The target was a DUF3349 domain-containing protein from Chloroflexota.

Target sequence: MMPSKENMSEYFQRLLKVLQCAFTVPLWKEEYLPLIYYLYEETDLTEREVAFIVGQLISSNYMDVIHDVSEARTDFEPDENDMEELITRLEGCGFGAWAKDSIGYK

Starting nanobody, numbered sequentially along the chain: QVQLVESGGRLVQTGGSLRLSCAASGDTSNIISDGWFRQAPGKEREFVAAIKLSKGKTYYADSVAGRFTISRDNAKNTVALQMNSLKPEDTAIYYCAARVRVGAGSYEDYWGQGTQVTVSS

Predicted complex (target, then binder):
Amino acid sequence: MMPSKENMSEYFQRLLKVLQCAFTVPLWKEEYLPLIYYLYEETDLTEREVAFIVGQLISSNYMDVIHDVSEARTDFEPDENDMEELITRLEGCGFGAWAKDSIGYK
Amino acid sequence: QVQLVESGGRLVQTGGSLRLSCAASGDTSNIISDGWFRQAPGKEREFVAAIKLSKGKTYYADSVAGRFTISRDNAKNTVALQMNSLKPEDTAIYYCAARVRVGAGSYEDYWGQGTQVTVSS
């Protein structure tokens, strides 16, 4: 059963606040490409959901960001130190709490 | 403190080429990335291109990939953006940016004043 539009909006709003705490816009692609990789690989978010939330964060066209999601899936090799710093920033802004409250997306 | 000065913005025709340059001065020893952002009227400043200093890895916004090339001259502390196949939607103020590491996982960004690029039909 797919989540309702209302539930997805609240889910995204809370995630967006976590991301805005962790990152200062405008983001460099060396930042948001690893973020895309992490969200797609480590959560139950779909490609479209990742593109929507990152698009909101970086104020970018959804279609451009969906291409970045494809790049993160196929051509990106994460640097271990970059990923550790990313995870630390996200956890410091409540990502773990968001993930626990989002039952059914993992 | 890092100071950045862009140059090279001007009016060009659709399909034309233009090279922007950015000179960095001040305490440049902790710069980890150089980049270009742009802002069109009524829009948010958006990422265009970046180069990481450590291994020279480059990043491009999807809208400019294949048309723009970022490069760095380490001896001169300059970064350039070669822009080919220009389109009217490339019209914007272009900003040079430098990212400086100030601690573990902590960064400060420095910005130039911007240079206007206008692409006419």

All structures and outcomes here were computed rather than measured, and real binding may differ.

## Mutant 1

S33G+R99A+Y107K changed three binder residues. Ser33 in CDR1 and Arg99 in CDR3 both lay against target Trp28, the serine also hydrogen bonding to Glu30 and the arginine pairing with Glu31. Tyr107 in CDR3 grazed target Glu85 and Arg89. The combination was predicted to be severely damaging, and the parent sequence was kept. No reliable complex emerged, perhaps because two polar anchors beside the tryptophan had gone at once.

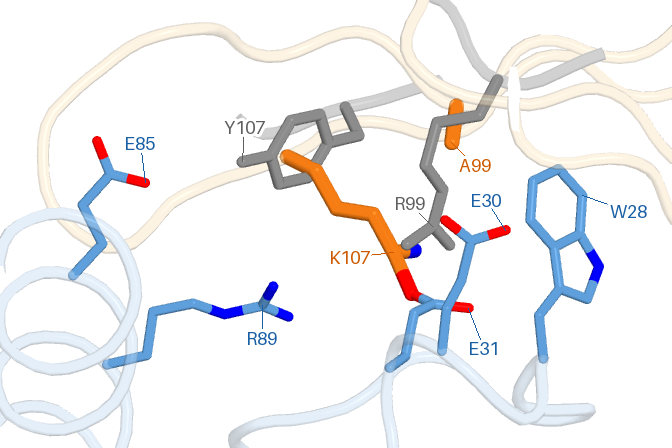
Y107K and R99A near target Trp28, Glu30, Glu31, Glu85 and Arg89, with old side chains gray, new ones orange and target residues blue. Dashes in these pictures mark polar contacts in a single prediction; the text follows the consensus of the predictions, so the two can differ.

## Mutant 2

In D34A+A50K+G105W, binder Asp34 in CDR1 had skimmed target Trp28, Ala50 in CDR2 had packed against it, and Gly105 in CDR3 had brushed Glu85 and Arg89. This set was predicted to be very damaging and was dropped. The nanobody found no convincing placement. A long, charged lysine in the alanine's place beside Trp28 was a plausible cause, though it was not tested alone.

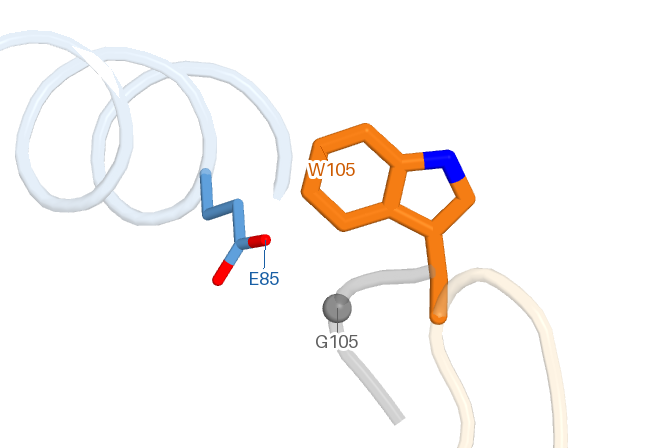
G105W beside target Glu85, overlaid on the parent's pose.

## Mutant 3

D34L+R99K+D109N altered three binder neighbors of target Trp28. Asp34 touched it lightly, Arg99 lay against it while pairing with Glu31, and Asp109 in CDR3 hydrogen bonded to it. Predicted to be advantageous, this mutant became the parent sequence.

Leu34 and Asn109 preserved the old contacts, while Lys99 formed salt bridges to both target Glu30 and Glu31. Binder Asp62 gained a hydrogen bond to target His67, although binder Lys52 stopped packing against Glu30 and Arg101 lost its bridge to Glu85. The double bridge and the removal of two negative charges near an acidic patch may both have helped.

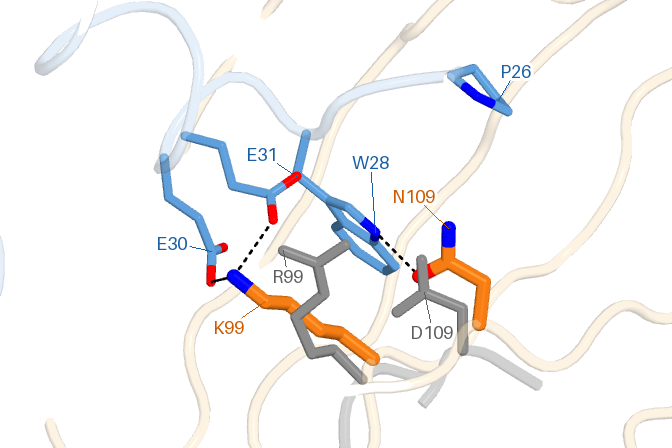
R99K and D109N with target Pro26, Trp28, Glu30 and Glu31.

## Mutant 4

K52R+K99I+N109D replaced binder Lys52 in CDR2, which paired with target Asp82, along with Lys99, the partner of Glu30 and Glu31, and Asn109, which hydrogen bonded to Trp28. The prediction was strongly damaging, so the parent sequence stood. No dependable pose remained. Aspartate at 109 had worked in the starting complex and arginine retained the charge at 52, so suspicion fell on isoleucine, which cannot form salt bridges.

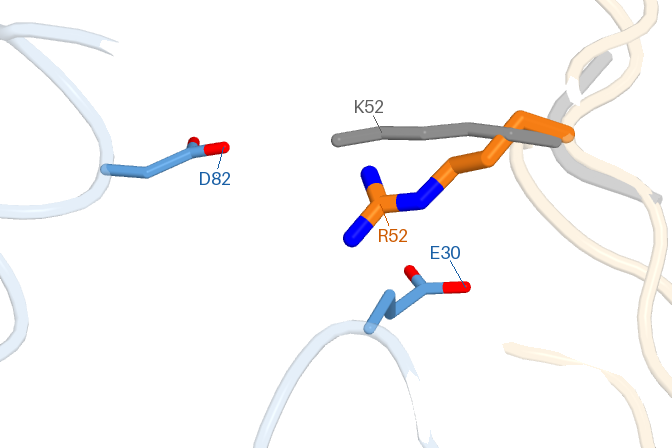
K52R near target Glu30 and Asp82, overlaid on the parent's pose.

## Mutant 5

A97F enlarged a binder residue at the base of CDR3 whose methyl group rested against target Trp28. On its own it was predicted to be highly damaging, and it was discarded. The complex could no longer be placed with confidence, probably because the phenyl ring took space that the tryptophan needed.

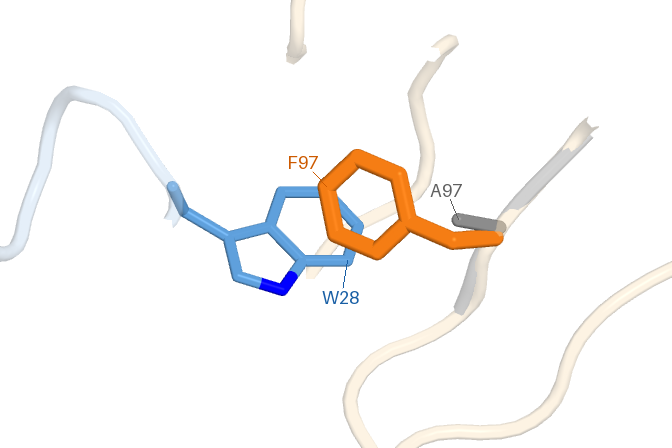
A97F beside target Trp28, overlaid on the parent's pose.

## Mutant 6

K52N removed the binder lysine that paired with target Asp82. The mutation was predicted to be advantageous and was carried forward. Asn52 hydrogen bonded to target Glu30, while binder Lys55 took over the bridge to Asp82. The short amide thus seemed to add a polar contact without costing the interface its charge pair.

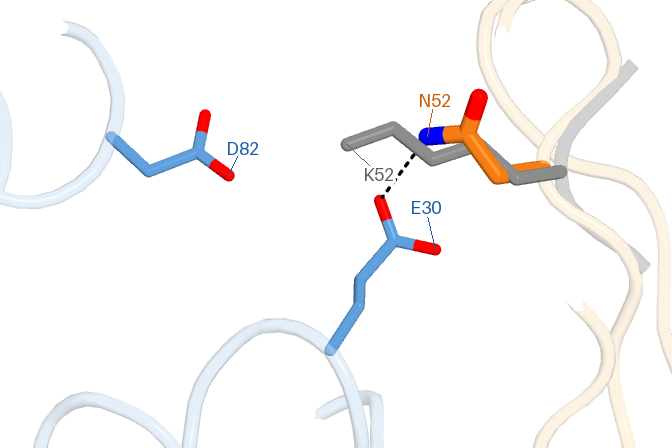
K52N with target Glu30 and Asp82.

## Mutant 7

S33N+A50D+N52Y+R101K involved binder Ser33 and Ala50, both against target Trp28, and Asn52, which like Ser33 hydrogen bonded to Glu30. Arg101 in CDR3 only grazed Glu85. Together they were predicted to be damaging, and none was adopted.

Asn33 kept the serine's contacts, but Asp50 put a negative charge near target Glu30. Tyr52 lost the hydrogen bond and merely brushed Asp82, and Lys101 had no lasting partner. Binder Lys55 lost its bridge, while new ones joined binder Asp62 to target Lys29 and binder Lys99 to target Glu85. Repulsion and lost bonding at Glu30 probably outweighed these gains.

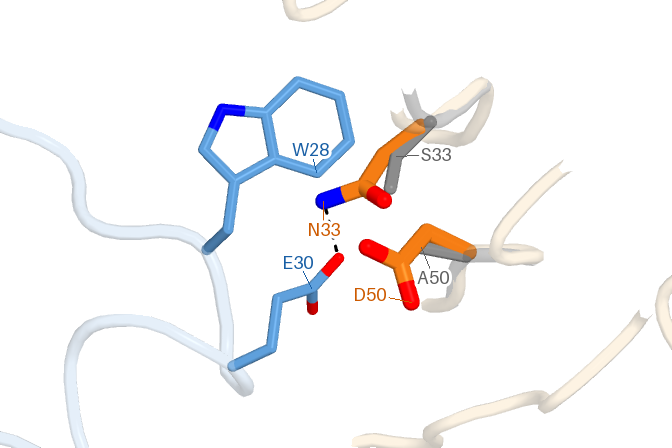
S33N and A50D near target Trp28 and Glu30, with the parent laid onto the mutant's pose.

## Mutant 8

S33A+Y59W+R101K+N109Q changed the binder's hydrogen-bond partners for target Glu30 and Trp28, Ser33 and Asn109. It also replaced Tyr59 in CDR2, which lay along target Lys29 and Glu30, and the peripheral Arg101. A severely damaging prediction left the parent sequence in place. With no credible pose the cause was uncertain, but alanine lacks the serine hydroxyl, and the larger residues at 59 and 109 may have fitted poorly.

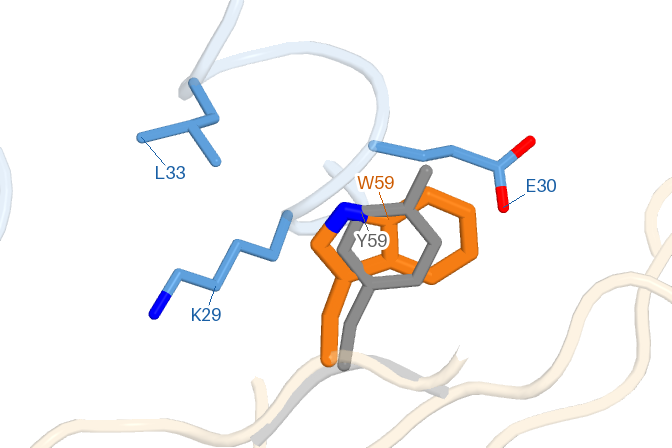
Y59W near target Lys29, Glu30 and Leu33, overlaid on the parent's pose.

## Mutant 9

Y59V+G105D+Y107W+N109L replaced binder Tyr59, against target Lys29 and Glu30, and Gly105, just touching Glu85 and Arg89. Binder Tyr107 and Asn109 had hydrogen bonded to Glu85 and Trp28, respectively. The mutant was predicted to be very damaging and was set aside. It had no settled binding mode. Valine offers less packing surface, leucine's side chain cannot hydrogen bond, and aspartate might repel Glu85, so several explanations fitted.

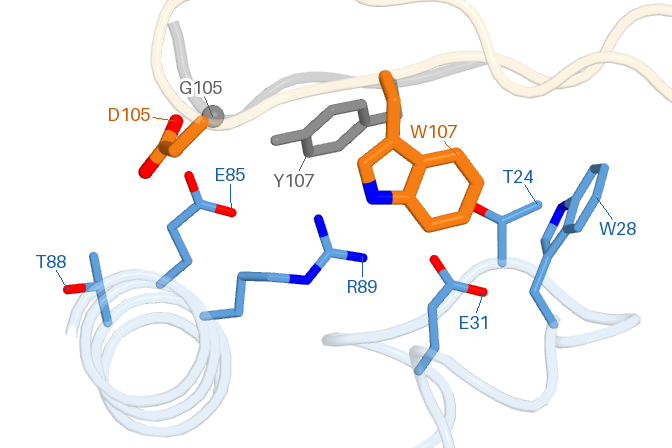
G105D and Y107W near target Trp28, Glu31, Glu85, Thr88 and Arg89, overlaid on the parent's pose.

## Mutant 10

For L34N+A50P+G105F, the old binder residues were Leu34, at the edge of target Trp28, Ala50, directly against it, and Gly105, loosely touching Glu85 and Arg89. These mutations were predicted to be strongly damaging and went no further. No trustworthy complex formed. Proline may have distorted the strand supporting the tryptophan, although the other two changes could not be excluded.

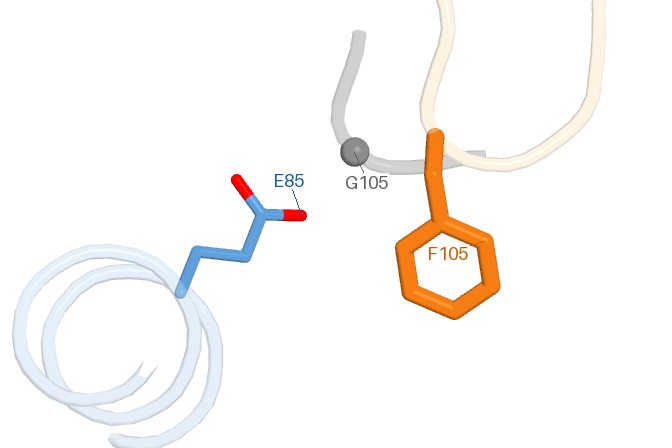
G105F beside target Glu85, overlaid on the parent's pose.

## Mutant 11

L34D+G35A+Y107R changed binder Leu34 and Gly35, two CDR1 residues bordering target Trp28, and Tyr107, hydrogen bonded to Glu85. The parent sequence was retained, as the set was predicted to be highly damaging. It gave no reliable pose. Since the starting design had accommodated Asp34, crowding of Trp28 by the added methyl or loss of the tyrosine seemed likelier causes.

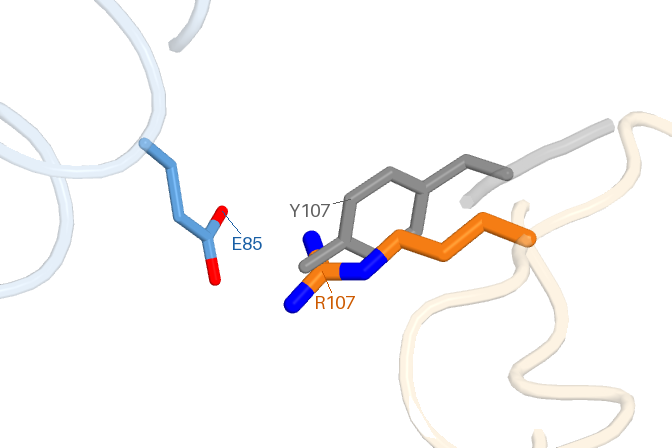
Y107R beside target Glu85, overlaid on the parent's pose.

## Mutant 12

L53P changed a binder CDR2 residue with no consistent target contact. It was predicted to be severely damaging and was not kept. Pro53 made no steady contact either, but the bridges from binder Lys55 to target Asp82 and binder Lys99 to target Glu30 disappeared. The effect was presumably indirect, with proline constraining a loop that positioned contacting residues.

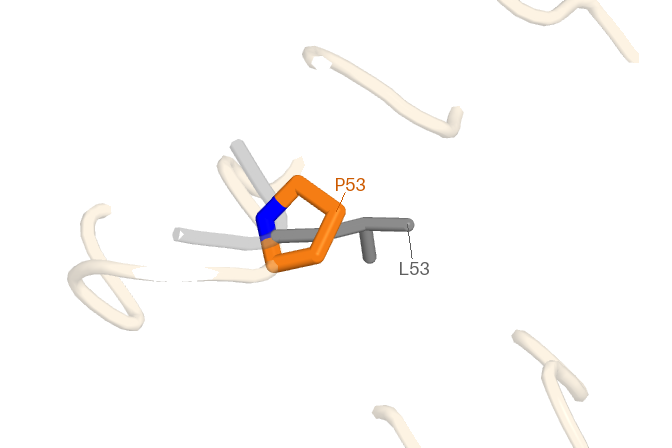
L53P, with no target residue close enough to be drawn.

## Mutant 13

I31Q+R101K+G105Y+S106T acted at the periphery. Binder Ile31 in CDR1 and Ser106 in CDR3 had no stable contacts, Arg101 grazed target Glu85, and Gly105 skimmed Glu85 and Arg89. The four were predicted to be advantageous and entered the parent sequence.

Tyr105 lay across target Glu85, Thr88 and Arg89, and binder Tyr107 now packed against Glu85 too. Gln31, Lys101 and Thr106 stayed clear of the target. Tyrosine suits such a polar helix face, covering the side-chain stems while offering a hydroxyl to water. It was the likeliest contributor, although no mutant isolated it.

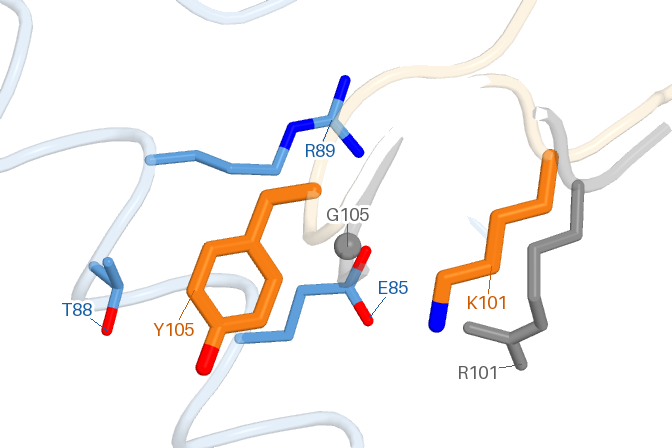
G105Y and R101K with target Glu85, Thr88 and Arg89.

## Mutant 14

G35T+Y105P+N109I replaced binder Gly35, bordering target Trp28, Tyr105, covering Glu85, Thr88 and Arg89, and Asn109, hydrogen bonded to Trp28. The predicted effect was very damaging, and the parent sequence stayed. The nanobody lacked a convincing placement, plausibly because branched side chains crowded the tryptophan while its hydrogen bond and the packing on the helix were removed.

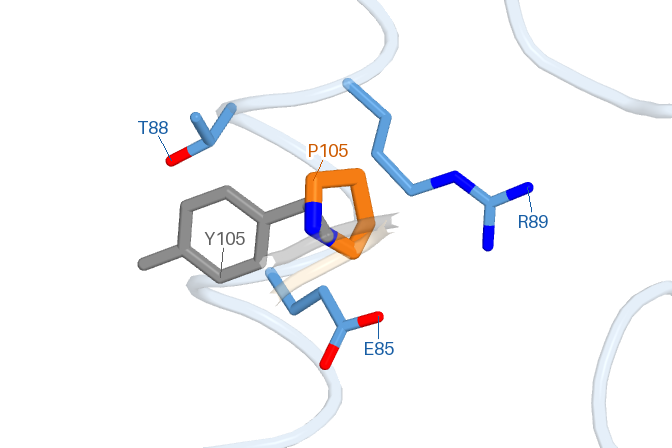
Y105P near target Glu85, Thr88 and Arg89, overlaid on the parent's pose.

## Mutant 15

L34Y+G35A+Y107N enlarged binder Leu34 and Gly35, both in slight contact with target Trp28, and shortened Tyr107, which packed against and hydrogen bonded to Glu85. This combination was predicted to be strongly damaging and was abandoned. No dependable complex resulted. As in mutant 11, Gly35 and Tyr107 had changed together, so crowding at one could not be separated from lost contact at the other.

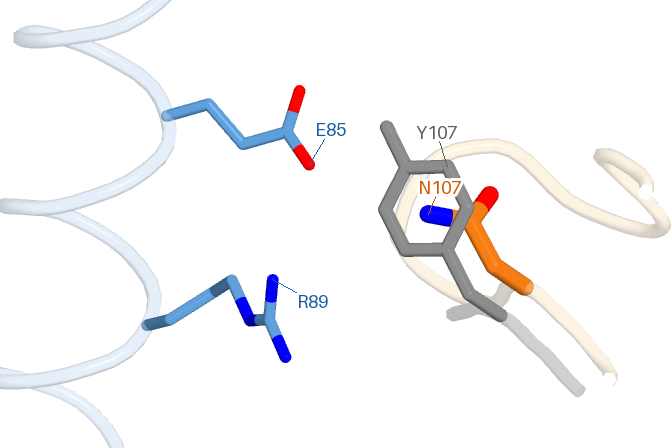
Y107N near target Glu85 and Arg89, overlaid on the parent's pose.

## Mutant 16

Y59Q exchanged the binder ring lying along target Lys29 and Glu30 for a flexible amide. Predicted to be highly damaging, it was not adopted. The nanobody took a different pose, with Gln59 against target Trp28 and hydrogen bonded to the Leu27 backbone. The tyrosine had probably helped fix the orientation, and the new contacts did not appear to compensate.

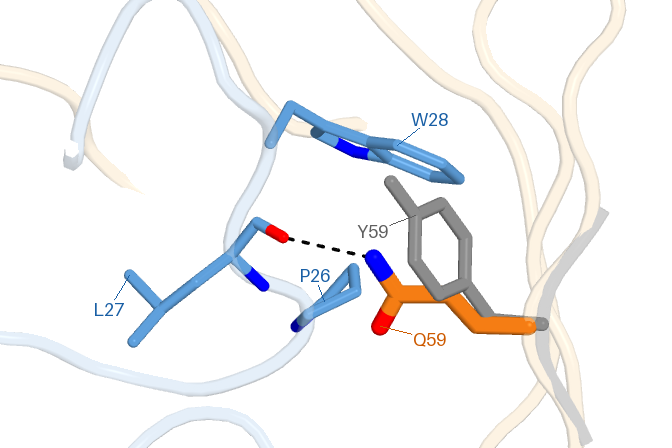
Y59Q with target Pro26, Leu27 and Trp28, with the parent laid onto the mutant's pose.

## Mutant 17

A98F enlarged a binder CDR3 residue that made only glancing contact with target Trp28. It was predicted to be tolerated, with essentially no change, so the parent sequence was kept. Phe98 touched the tryptophan just as lightly. Neighboring side chains alternate direction along a strand, so this ring probably pointed away from the space that Phe97 had crowded.

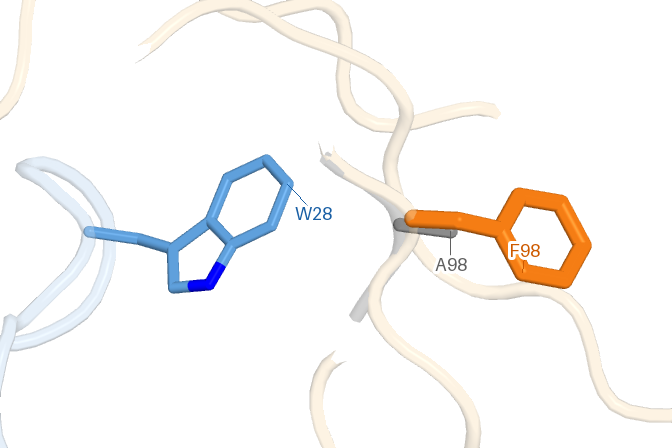
A98F near target Trp28.

## Mutant 18

K99P replaced the binder lysine that packed against target Trp28 and Glu31 and paired with Glu30 and Glu31. The mutation was predicted to be severely damaging and was left out. No credible pose survived. Proline removed both reach and charge and may have bent CDR3. Together with the alanine and isoleucine mutants, this suggested a need for a long, positive side chain.

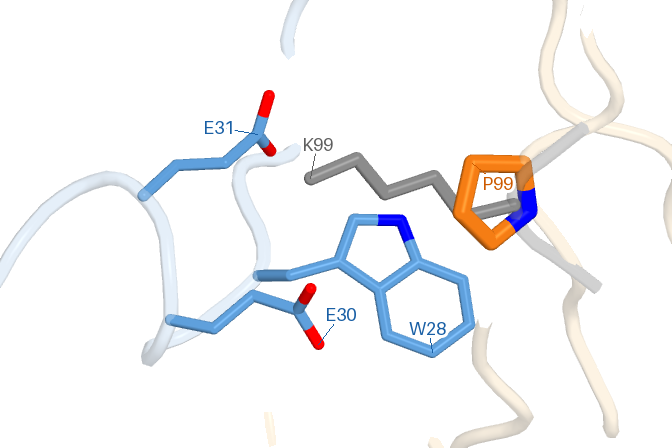
K99P near target Trp28, Glu30 and Glu31, overlaid on the parent's pose.

## The final design

The best design was mutant 13, carrying I31Q+D34L+K52N+R99K+R101K+G105Y+S106T+D109N. Its predicted binding was far better than that of the starting nanobody, though confidence in the modelled interface was only moderate.

Final sequence: QVQLVESGGRLVQTGGSLRLSCAASGDTSNQISLGWFRQAPGKEREFVAAINLSKGKTYYADSVAGRFTISRDNAKNTVALQMNSLKPEDTAIYYCAAKVKVGAYTYENYWGQGTQVTVSS

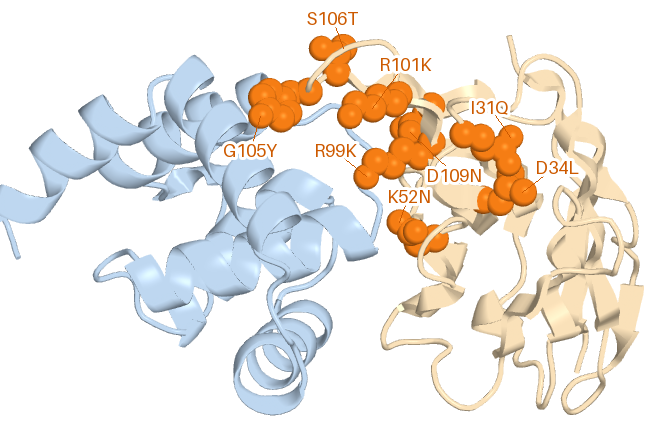
The final complex, with the target pale blue, the binder pale orange and side chains that differ from the start shown as orange spheres.

## What this target wants

The predictions favored a close fit around target Trp28 and its neighbors from Pro26 to Glu31. The binder supplied framework aromatics Phe37, Phe47 and Trp111, small residues at 35, 50 and 97, and a short hydrogen-bonding side chain at 109. Tyr59 lay along target Lys29 and Glu30, and the binder's Tyr60 backbone also bonded to Lys29.

Around the target's acidic residues, the models favored positive or neutral polar partners: binder Lys99 for Glu30 and Glu31, Ser33 and Asn52 for Glu30, and Lys55 for Asp82. Binder tyrosines at 105 and 107 extended the interface onto the helix bearing Glu85.

Single mutations argued against a bulky ring at binder position 97, proline at 53 or 99, and giving up the tyrosine at 59. Less certainly, since the evidence came from combined mutations, the predictions disfavored charge or proline at 50, any enlargement of Gly35, and the loss of Tyr107 or of the hydrogen bond from 109.